Tuning an antibody Fv against a PglD N-terminal domain-containing protein

The target was a PglD N-terminal domain-containing protein from Pseudonocardiaceae.

Target sequence, possibly a single domain: MSANDEAGVAPILLLGTGDRAKAALAAVRKRPYTWIPVGFLDDDPAMHGKDVDGVPVLGAIDLVYELPDAGLVACDPGLRDRVLLPEERWVTP

Starting heavy chain (HC) and light chain (LC), each numbered sequentially: VH: QVQLVQSGAEVKKPGASVKVSCKASGYKSNFYFINWVRQATGQGLEWMGWILLEIDNSGYAQKFQGRVTMTRNTSISTAYMELSSLRSEDTAVYYCARLEFSRRQFVLAYWGQGTTVTVSS VL: QSVLTQPPSVSAAPGQKVTISCSGSSSNVGRPPVSWYQQLPGTAPKLLIYDNNRRPSGIPDRFSGSKSGTSATLGITGLQTGDEADYYCGTPDADSPFGQVFGGGTKLTVL

Predicted starting complex, target first:
Amino acid sequence: MSANDEAGVAPILLLGTGDRAKAALAAVRKRPYTWIPVGFLDDDPAMHGKDVDGVPVLGAIDLVYELPDAGLVACDPGLRDRVLLPEERWVTP
Amino acid sequence: QVQLVQSGAEVKKPGASVKVSCKASGYKSNFYFINWVRQATGQGLEWMGWILLEIDNSGYAQKFQGRVTMTRNTSISTAYMELSSLRSEDTAVYYCARLEFSRRQFVLAYWGQGTTVTVSS
Amino acid sequence: QSVLTQPPSVSAAPGQKVTISCSGSSSNVGRPPVSWYQQLPGTAPKLLIYDNNRRPSGIPDRFSGSKSGTSATLGITGLQTGDEADYYCGTPDADSPFGQVFGGGTKLTVL
Repeated sequence: MSANDEAGVAPILLLGTGDRAKAALAAVRKRPYTWIPVGFLDDDPAMHGKDVDGVPVLGAIDLVYELPDAGLVACDPGLRDRVLLPEERWVTP
Repeated sequence: QVQLVQSGAEVKKPGASVKVSCKASGYKSNFYFINWVRQATGQGLEWMGWILLEIDNSGYAQKFQGRVTMTRNTSISTAYMELSSLRSEDTAVYYCARLEFSRRQFVLAYWGQGTTVTVSS
Repeated sequence: QSVLTQPPSVSAAPGQKVTISCSGSSSNVGRPPVSWYQQLPGTAPKLLIYDNNRRPSGIPDRFSGSKSGTSATLGITGLQTGDEADYYCGTPDADSPFGQVFGGGTKLTVL
């Protein structure tokens, strides 16, 4: 029996659904065996319940505090400043 | 402790519809992705789709597009699966299950007891 | 059709060891986490193994999982008659990660 070769996969939340959202998601999907995009977050309530390329918009950005195990991708760089979270939460795809 | 309790067995004629309920309890503040999975007698597990309990969002397996509708009533923590235009090959046990997703977990961790749907003429 | 291939059946005597394979590709077994579900006769499936080789609380250590290349394996040692069940492997679907892609299932008979 070979050594166990699993690296853990991580759920990924993407912050923002603006013009850069699809590109950010595509970057996350370049590592589909490491990162699984589970949701977008956006403060615009009109986006909640919609999807971006098959990934649902789960709710407002503050939901990051209720989903502590997820890695975070800021679709627009300024969105990192919207929340106060440790550096290890952030993922650069 | 997370529990999923489903509605009772159904007997239906071809062409009818069936609506199965799945009541969740004991859940925490995490999002609930409720999956529906069916199993015909002597057959394997067949994934049908998912629904978010907290917001109106769902996804269906291609095979069931146009015949399945998944809905919810958040105030009573209940998901529903409705399958229309029933045929004899829809005779199966229908399960609801909750997806757990966290670091290292992307699994159907909690399952309802199953609902037997029999379609016969 | 299932993209995760399992043998349809395996059998062994009480006290022995059995393995159940789940074969696929790099995209469905090789890289994604593999889970295993036990389904006793007349009951709902139960999560047995997650993240390739981890056991939920309450699952005895005679159940084990491993993965090498594009093949995952469920191992059961100290086989008991109560282990007679159907066993399914599962992985998150690349297109719908909120669900599972299941193997075809393996019937374990203890004789």

All structures and binding effects described here were computed, not measured.

When HC S102L + LC P97A was introduced into the starting design, predicted binding was greatly weakened. HC S102 had only grazed target P11 and D69, and LC P97 had grazed target I36 and P37. The variant could not be placed reliably on the target, and such faint contacts did not explain so large a loss.

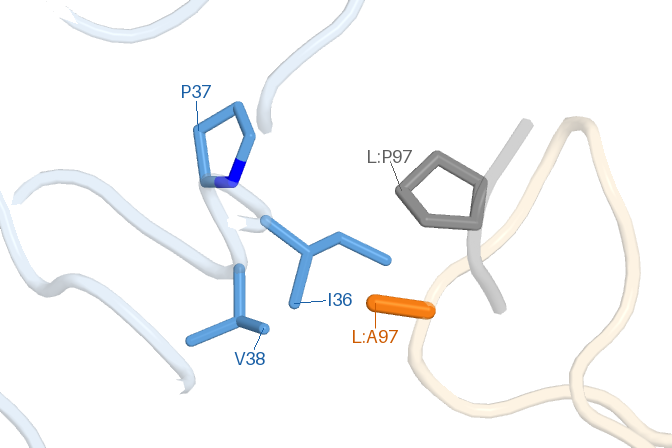
LC P97A beside target I36, P37 and V38, with the old side chain gray, the new one orange and target residues blue. Dashes in these pictures mark polar contacts in a single prediction; the description keeps to bonds found in a majority of the models.

In the model, HC L52F + HC S102K appeared to leave the starting design far worse at binding. HC L52 had brushed target L58, and HC S102 lay by target P11 and D69. Both replacements were larger, so crowding was possible, but no dependable complex emerged to confirm it.

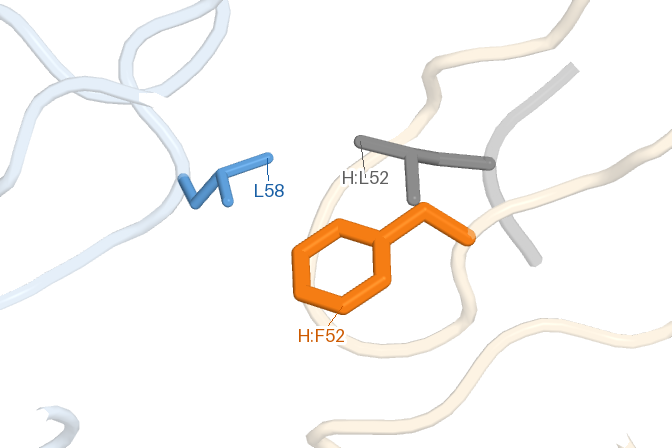
HC L52F beside target L58.

LC G30A + LC F98L gave a better predicted binder than the starting design. LC position 30 made no lasting target contact in either form. In the third LC binding loop, F98 had rested against target V38 and P56, while leucine kept only V38. A smaller hydrophobic side chain may have fitted more comfortably, though neither mutation could be credited alone. Both were carried forward, and this variant became the current lead.

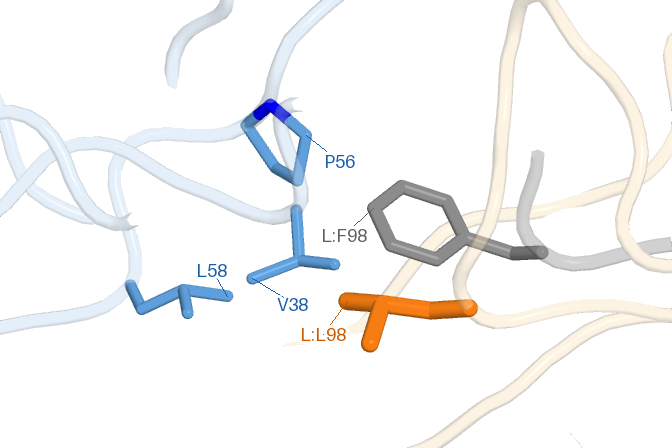
LC F98L near target V38, P56 and L58.

Adding HC F33N + LC S26F to the current lead weakened predicted binding. HC F33 had leaned on target L58, a hydrophobic contact that the small, polar asparagine gave up. LC F26 reached target Y33, but LC R31 lost its own contact with that tyrosine, so the new ring may merely have traded one interaction for another.

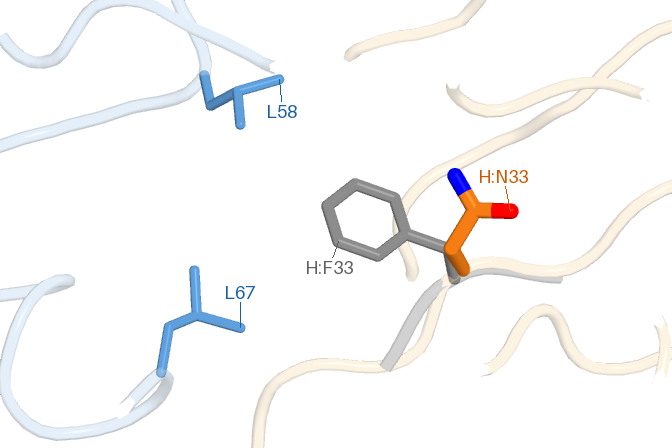
HC F33N near target L58 and L67.

As modelled, HC F106H + LC L98F left the antibody much worse at binding, with no credible bound arrangement. HC F106, in the third HC loop, had covered target P11, I36 and V38, a nonpolar patch likely to suit phenylalanine better than histidine. The LC mutation, beside target V38, only restored the starting residue, so suspicion fell mainly on the histidine.

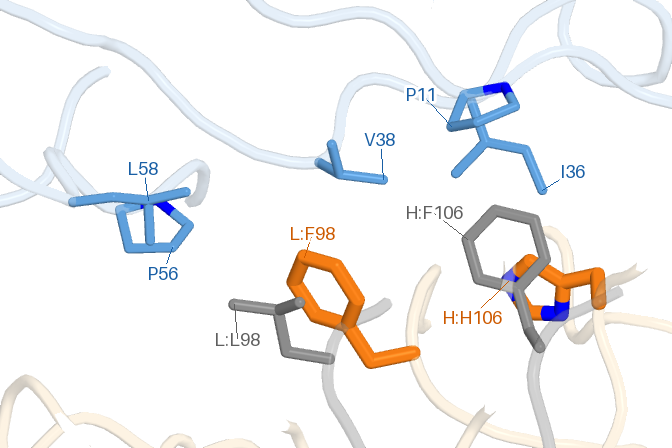
HC F106H + LC L98F with target P11, I36, V38, P56 and L58.

HC F33Q + LC P97V was predicted to be on par with the current lead and was not kept. Glutamine lost the contact between HC F33 and target L58, while valine exchanged proline's packing against target I36 for a glancing touch on P37. HC N57 gained a contact with target P56, perhaps in compensation. Losing the HC F33 ring was therefore not always costly overall.

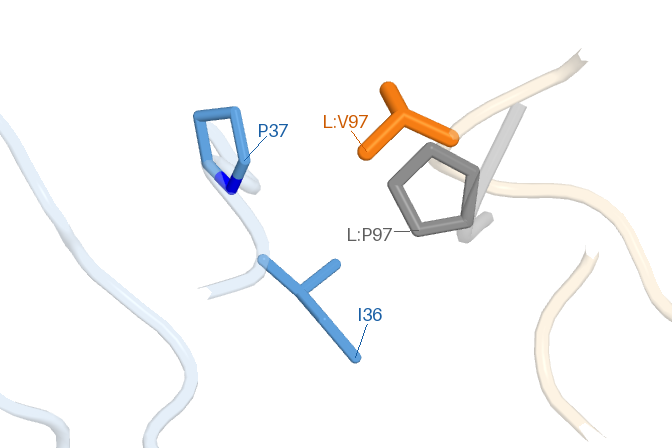
LC P97V near target I36 and P37, with the old binder overlaid on the new pose.

With HC F106G + LC A30L in the current lead, computed binding fell sharply. Glycine removed the entire side chain that had lain across target P11, I36 and V38, and may also have loosened the loop. LC A30 had made no stable contact, which made the HC mutation the likelier cause, but there was no trustworthy complex to inspect.

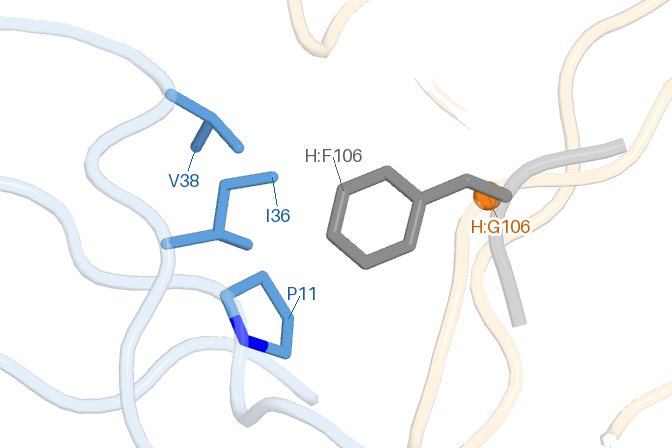
HC F106G with target P11, I36 and V38.

HC S102A + LC L98D appeared to make the modelled antibody a far poorer binder, without a well-defined position on the target. HC S102 had only skimmed target V9, P11 and D69, whereas LC L98 had packed against target V38. Placing a charged aspartate beside that valine was plausibly costly, although the loss of the serine hydroxyl could also have mattered.

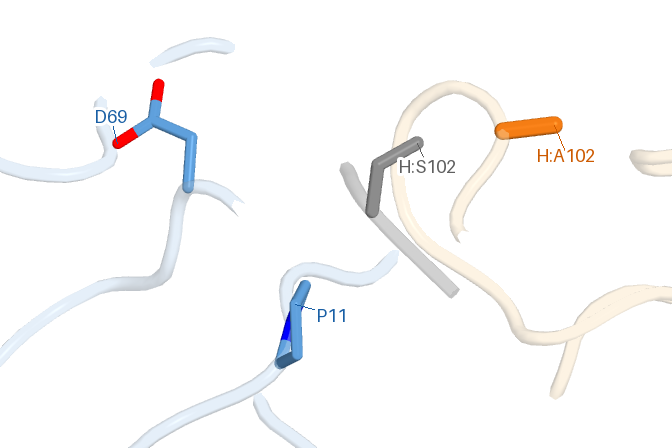
HC S102A near target P11 and D69, with the variant overlaid on the earlier design's pose.

HC F31V + HC I55E produced a better predicted binder than the current lead. In the first HC loop, F31 had contacted target L63, and the more compact valine nestled against L63, E66 and L67. In the second, I55 had scarcely reached target L58, while glutamate settled against G59 and L63. No salt bridge appeared, so the glutamate may have contributed through the carbon portion of its side chain. Together the mutations seemed to improve the fit around the target helix bearing L63, and both passed into the new current lead.

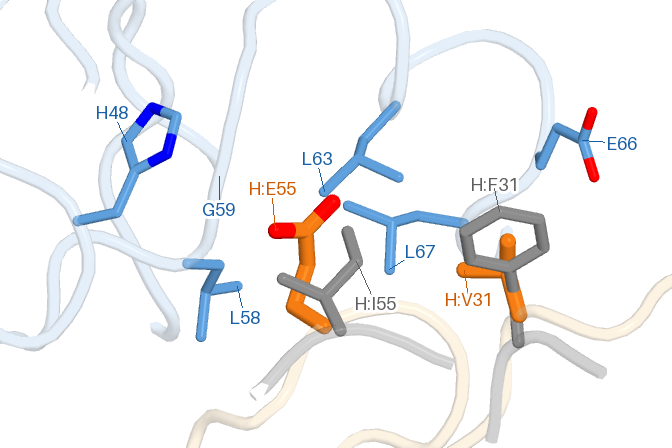
HC F31V + HC I55E with target H48, L58, G59, L63, E66 and L67.

When HC F101M + LC D51S was introduced into that lead, predicted binding weakened. HC F101 had spanned target P11, V38 and P68. Methionine held the first two but lost P68, suggesting that a flexible chain covered this surface less well than a flat ring. HC F33 also let go of target L67, and HC L52 of target L58. LC position 51 had no persistent contact before or after.

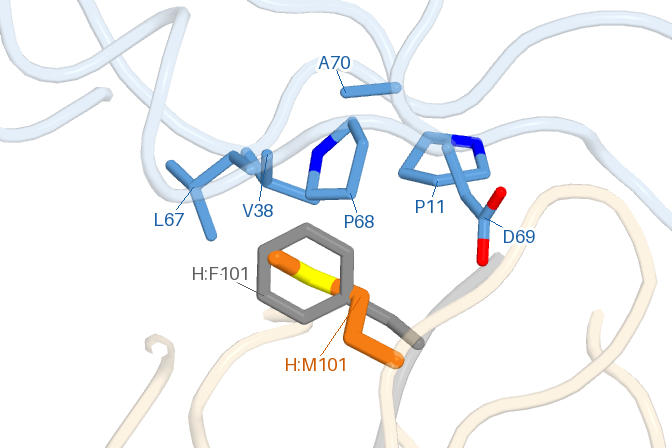
HC F101M with target P11, V38, L67, P68, D69 and A70.

In the model, HC F101I + LC P33A left the antibody worse at binding. The shorter, branched isoleucine held none of the ring's contacts with target P11, V38 and P68, and alanine lost the contact between LC P33 and target V9. Both replacements were nonpolar, so shape and reach probably mattered as well as hydrophobicity.

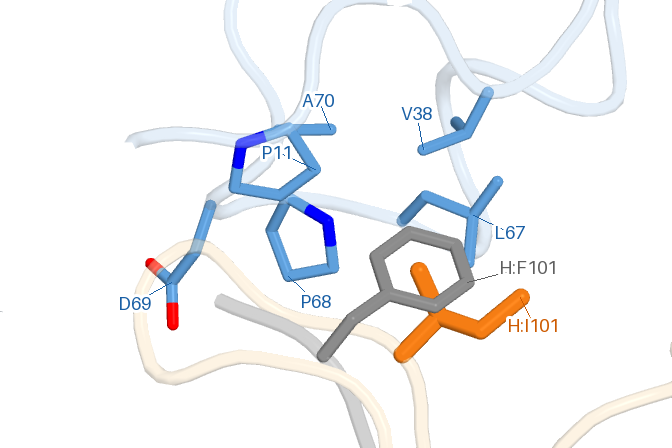
HC F101I with target P11, V38, L67, P68, D69 and A70.

HC F106H + LC R54N was expected to bind more poorly than the current lead. There, HC F106 lay over target A10, P11, I36 and V38, but histidine merely brushed V38. LC position 54 formed no stable contact either way, pointing again to lost hydrophobic packing. A new salt bridge between HC R104 and target E6 was apparently not enough to compensate.

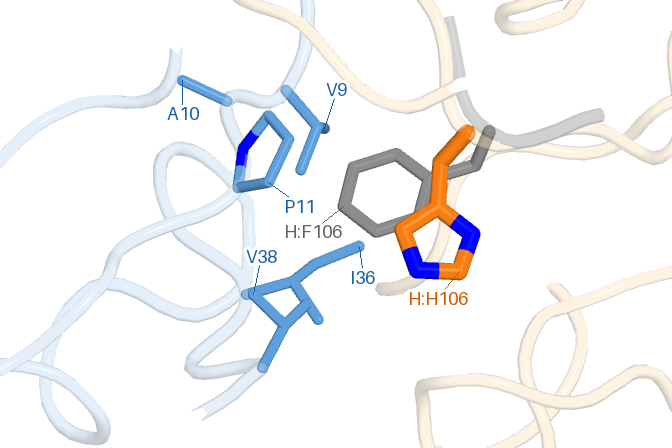
HC F106H with target V9, A10, P11, I36 and V38.

Putting HC F106V + LC R54L into the current lead also reduced predicted binding. Valine matched the nonpolar character of the patch but reached only target P11, and LC position 54 remained uninvolved. The loss came despite a new backbone hydrogen bond between HC R103 and target D69, suggesting that HC position 106 needed a broad hydrophobic surface.

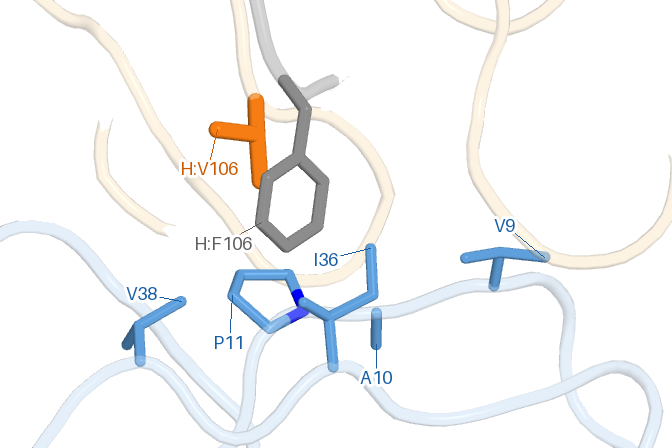
HC F106V with target V9, A10, P11, I36 and V38.

HC D56P + HC N57A appeared to leave modelled binding no better or worse, and the current lead stayed. Alanine gave up the hydrogen bonds from HC N57 to the backbone of target V57 and L58, and rested against L58 instead. Proline reached target H48 from a previously unengaged position. Added packing may have offset the lost polar interactions.

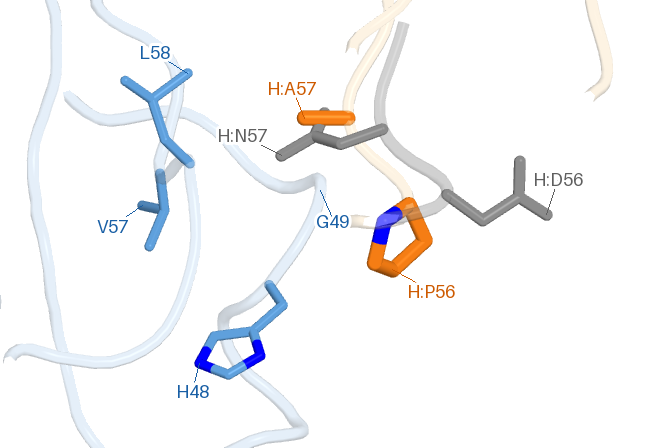
HC D56P + HC N57A with target H48, G49, V57 and L58.

HC E55W + HC N57M gave a poorer predicted binder. Tryptophan left the glutamate's site at target G59 and L63 for H48, G49 and L58, hydrogen bonding to the L58 backbone. Methionine replaced the asparagine's hydrogen bonds with packing against target G49, K50, D51 and P56. The antibody shifted, separating HC V31 from target E66, HC F33 from target L67 and HC W50 from target P56. The bulkier residues seemed to gain their contacts at the expense of the surrounding fit.

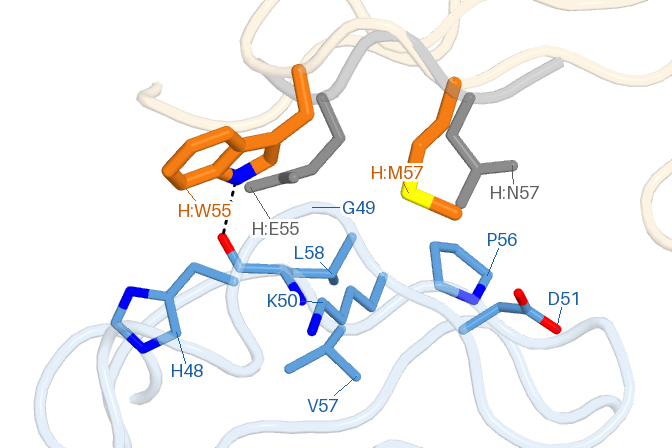
HC E55W + HC N57M with target H48, G49, K50, D51, P56, V57 and L58, the old binder overlaid on the new pose.

When HC W50T + HC E55R entered the current lead, predicted binding dropped steeply. Threonine lost the contact between HC W50 and target P56, an aromatic and proline pairing that is often favorable. Arginine reversed the charge at HC position 55 and only skirted target H48, G49, L58 and G59. HC N57 also lost its hydrogen bond to target L58. Either mutation could have driven the decline.

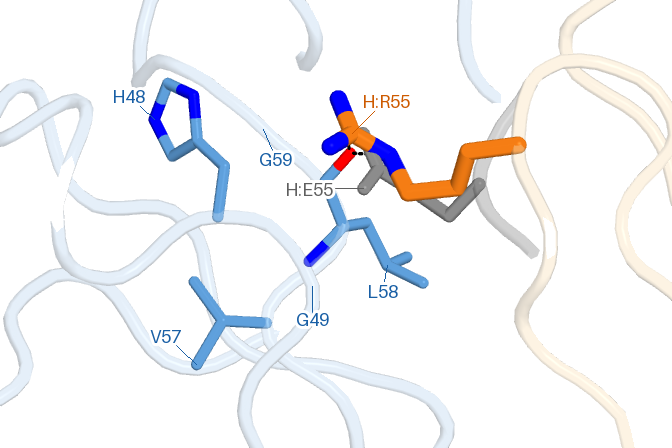
HC E55R with target H48, G49, V57, L58 and G59, the old binder overlaid on the new pose.

In the model, HC L52V + LC S26R made the antibody worse at binding. HC L52 had packed against target L58, which the shorter valine hardly reached. LC R26 turned a faint contact with target Y33 into a hydrogen bond, but this apparently did not repay the looser packing, which included HC F101 moving from target P68 to L67.

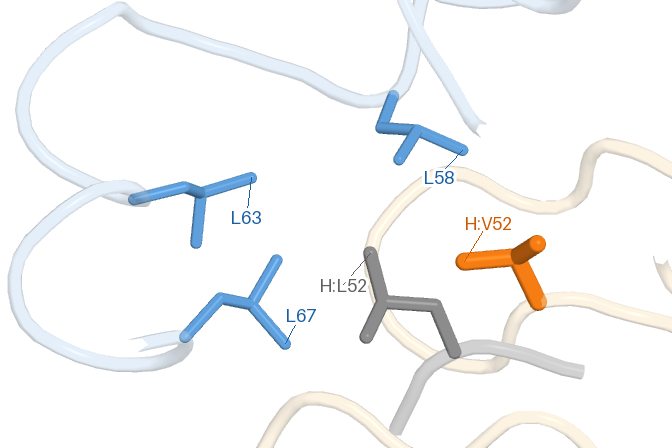
HC L52V with target L58, L63 and L67.

The best design overall carried HC F31V + HC I55E + LC G30A + LC F98L. It had a confidently modelled interface and was predicted to bind far better than the starting design.

Final sequences: VH: QVQLVQSGAEVKKPGASVKVSCKASGYKSNVYFINWVRQATGQGLEWMGWILLEEDNSGYAQKFQGRVTMTRNTSISTAYMELSSLRSEDTAVYYCARLEFSRRQFVLAYWGQGTTVTVSS VL: QSVLTQPPSVSAAPGQKVTISCSGSSSNVARPPVSWYQQLPGTAPKLLIYDNNRRPSGIPDRFSGSKSGTSATLGITGLQTGDEADYYCGTPDADSPLGQVFGGGTKLTVL

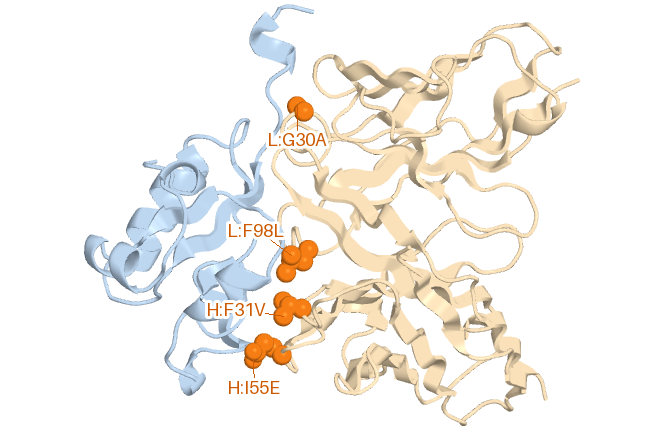
The final complex, with the target pale blue, the antibody pale orange and side chains that differ from the start as orange spheres.

Against this target, the predictions favored broad hydrophobic rings at HC F101 and HC F106, covering target P11 and V38 and extending to P68 and I36, respectively. Around target L63, they favored compact HC V31 together with HC E55. Along target P56 to L58, the preferred design used aromatic HC W50, aliphatic HC L52 and hydrogen bonds from HC N57 to the backbone, although HC N57 and HC F33 were each replaceable in one pairing. On the light chain, R31 lay against target P32 and Y33, the prolines at LC positions 33 and 97 met target V9 and I36, and LC A30 with LC L98 was preferred to the original pair.

The predictions disfavored variants that removed either third-loop HC ring, shortened HC W50 or HC L52, put tryptophan or arginine at HC position 55, placed aspartate at LC position 98, or replaced HC S102, whose light contacts offered no clear explanation. Because every variant carried two mutations, these preferences for individual positions remained inferences.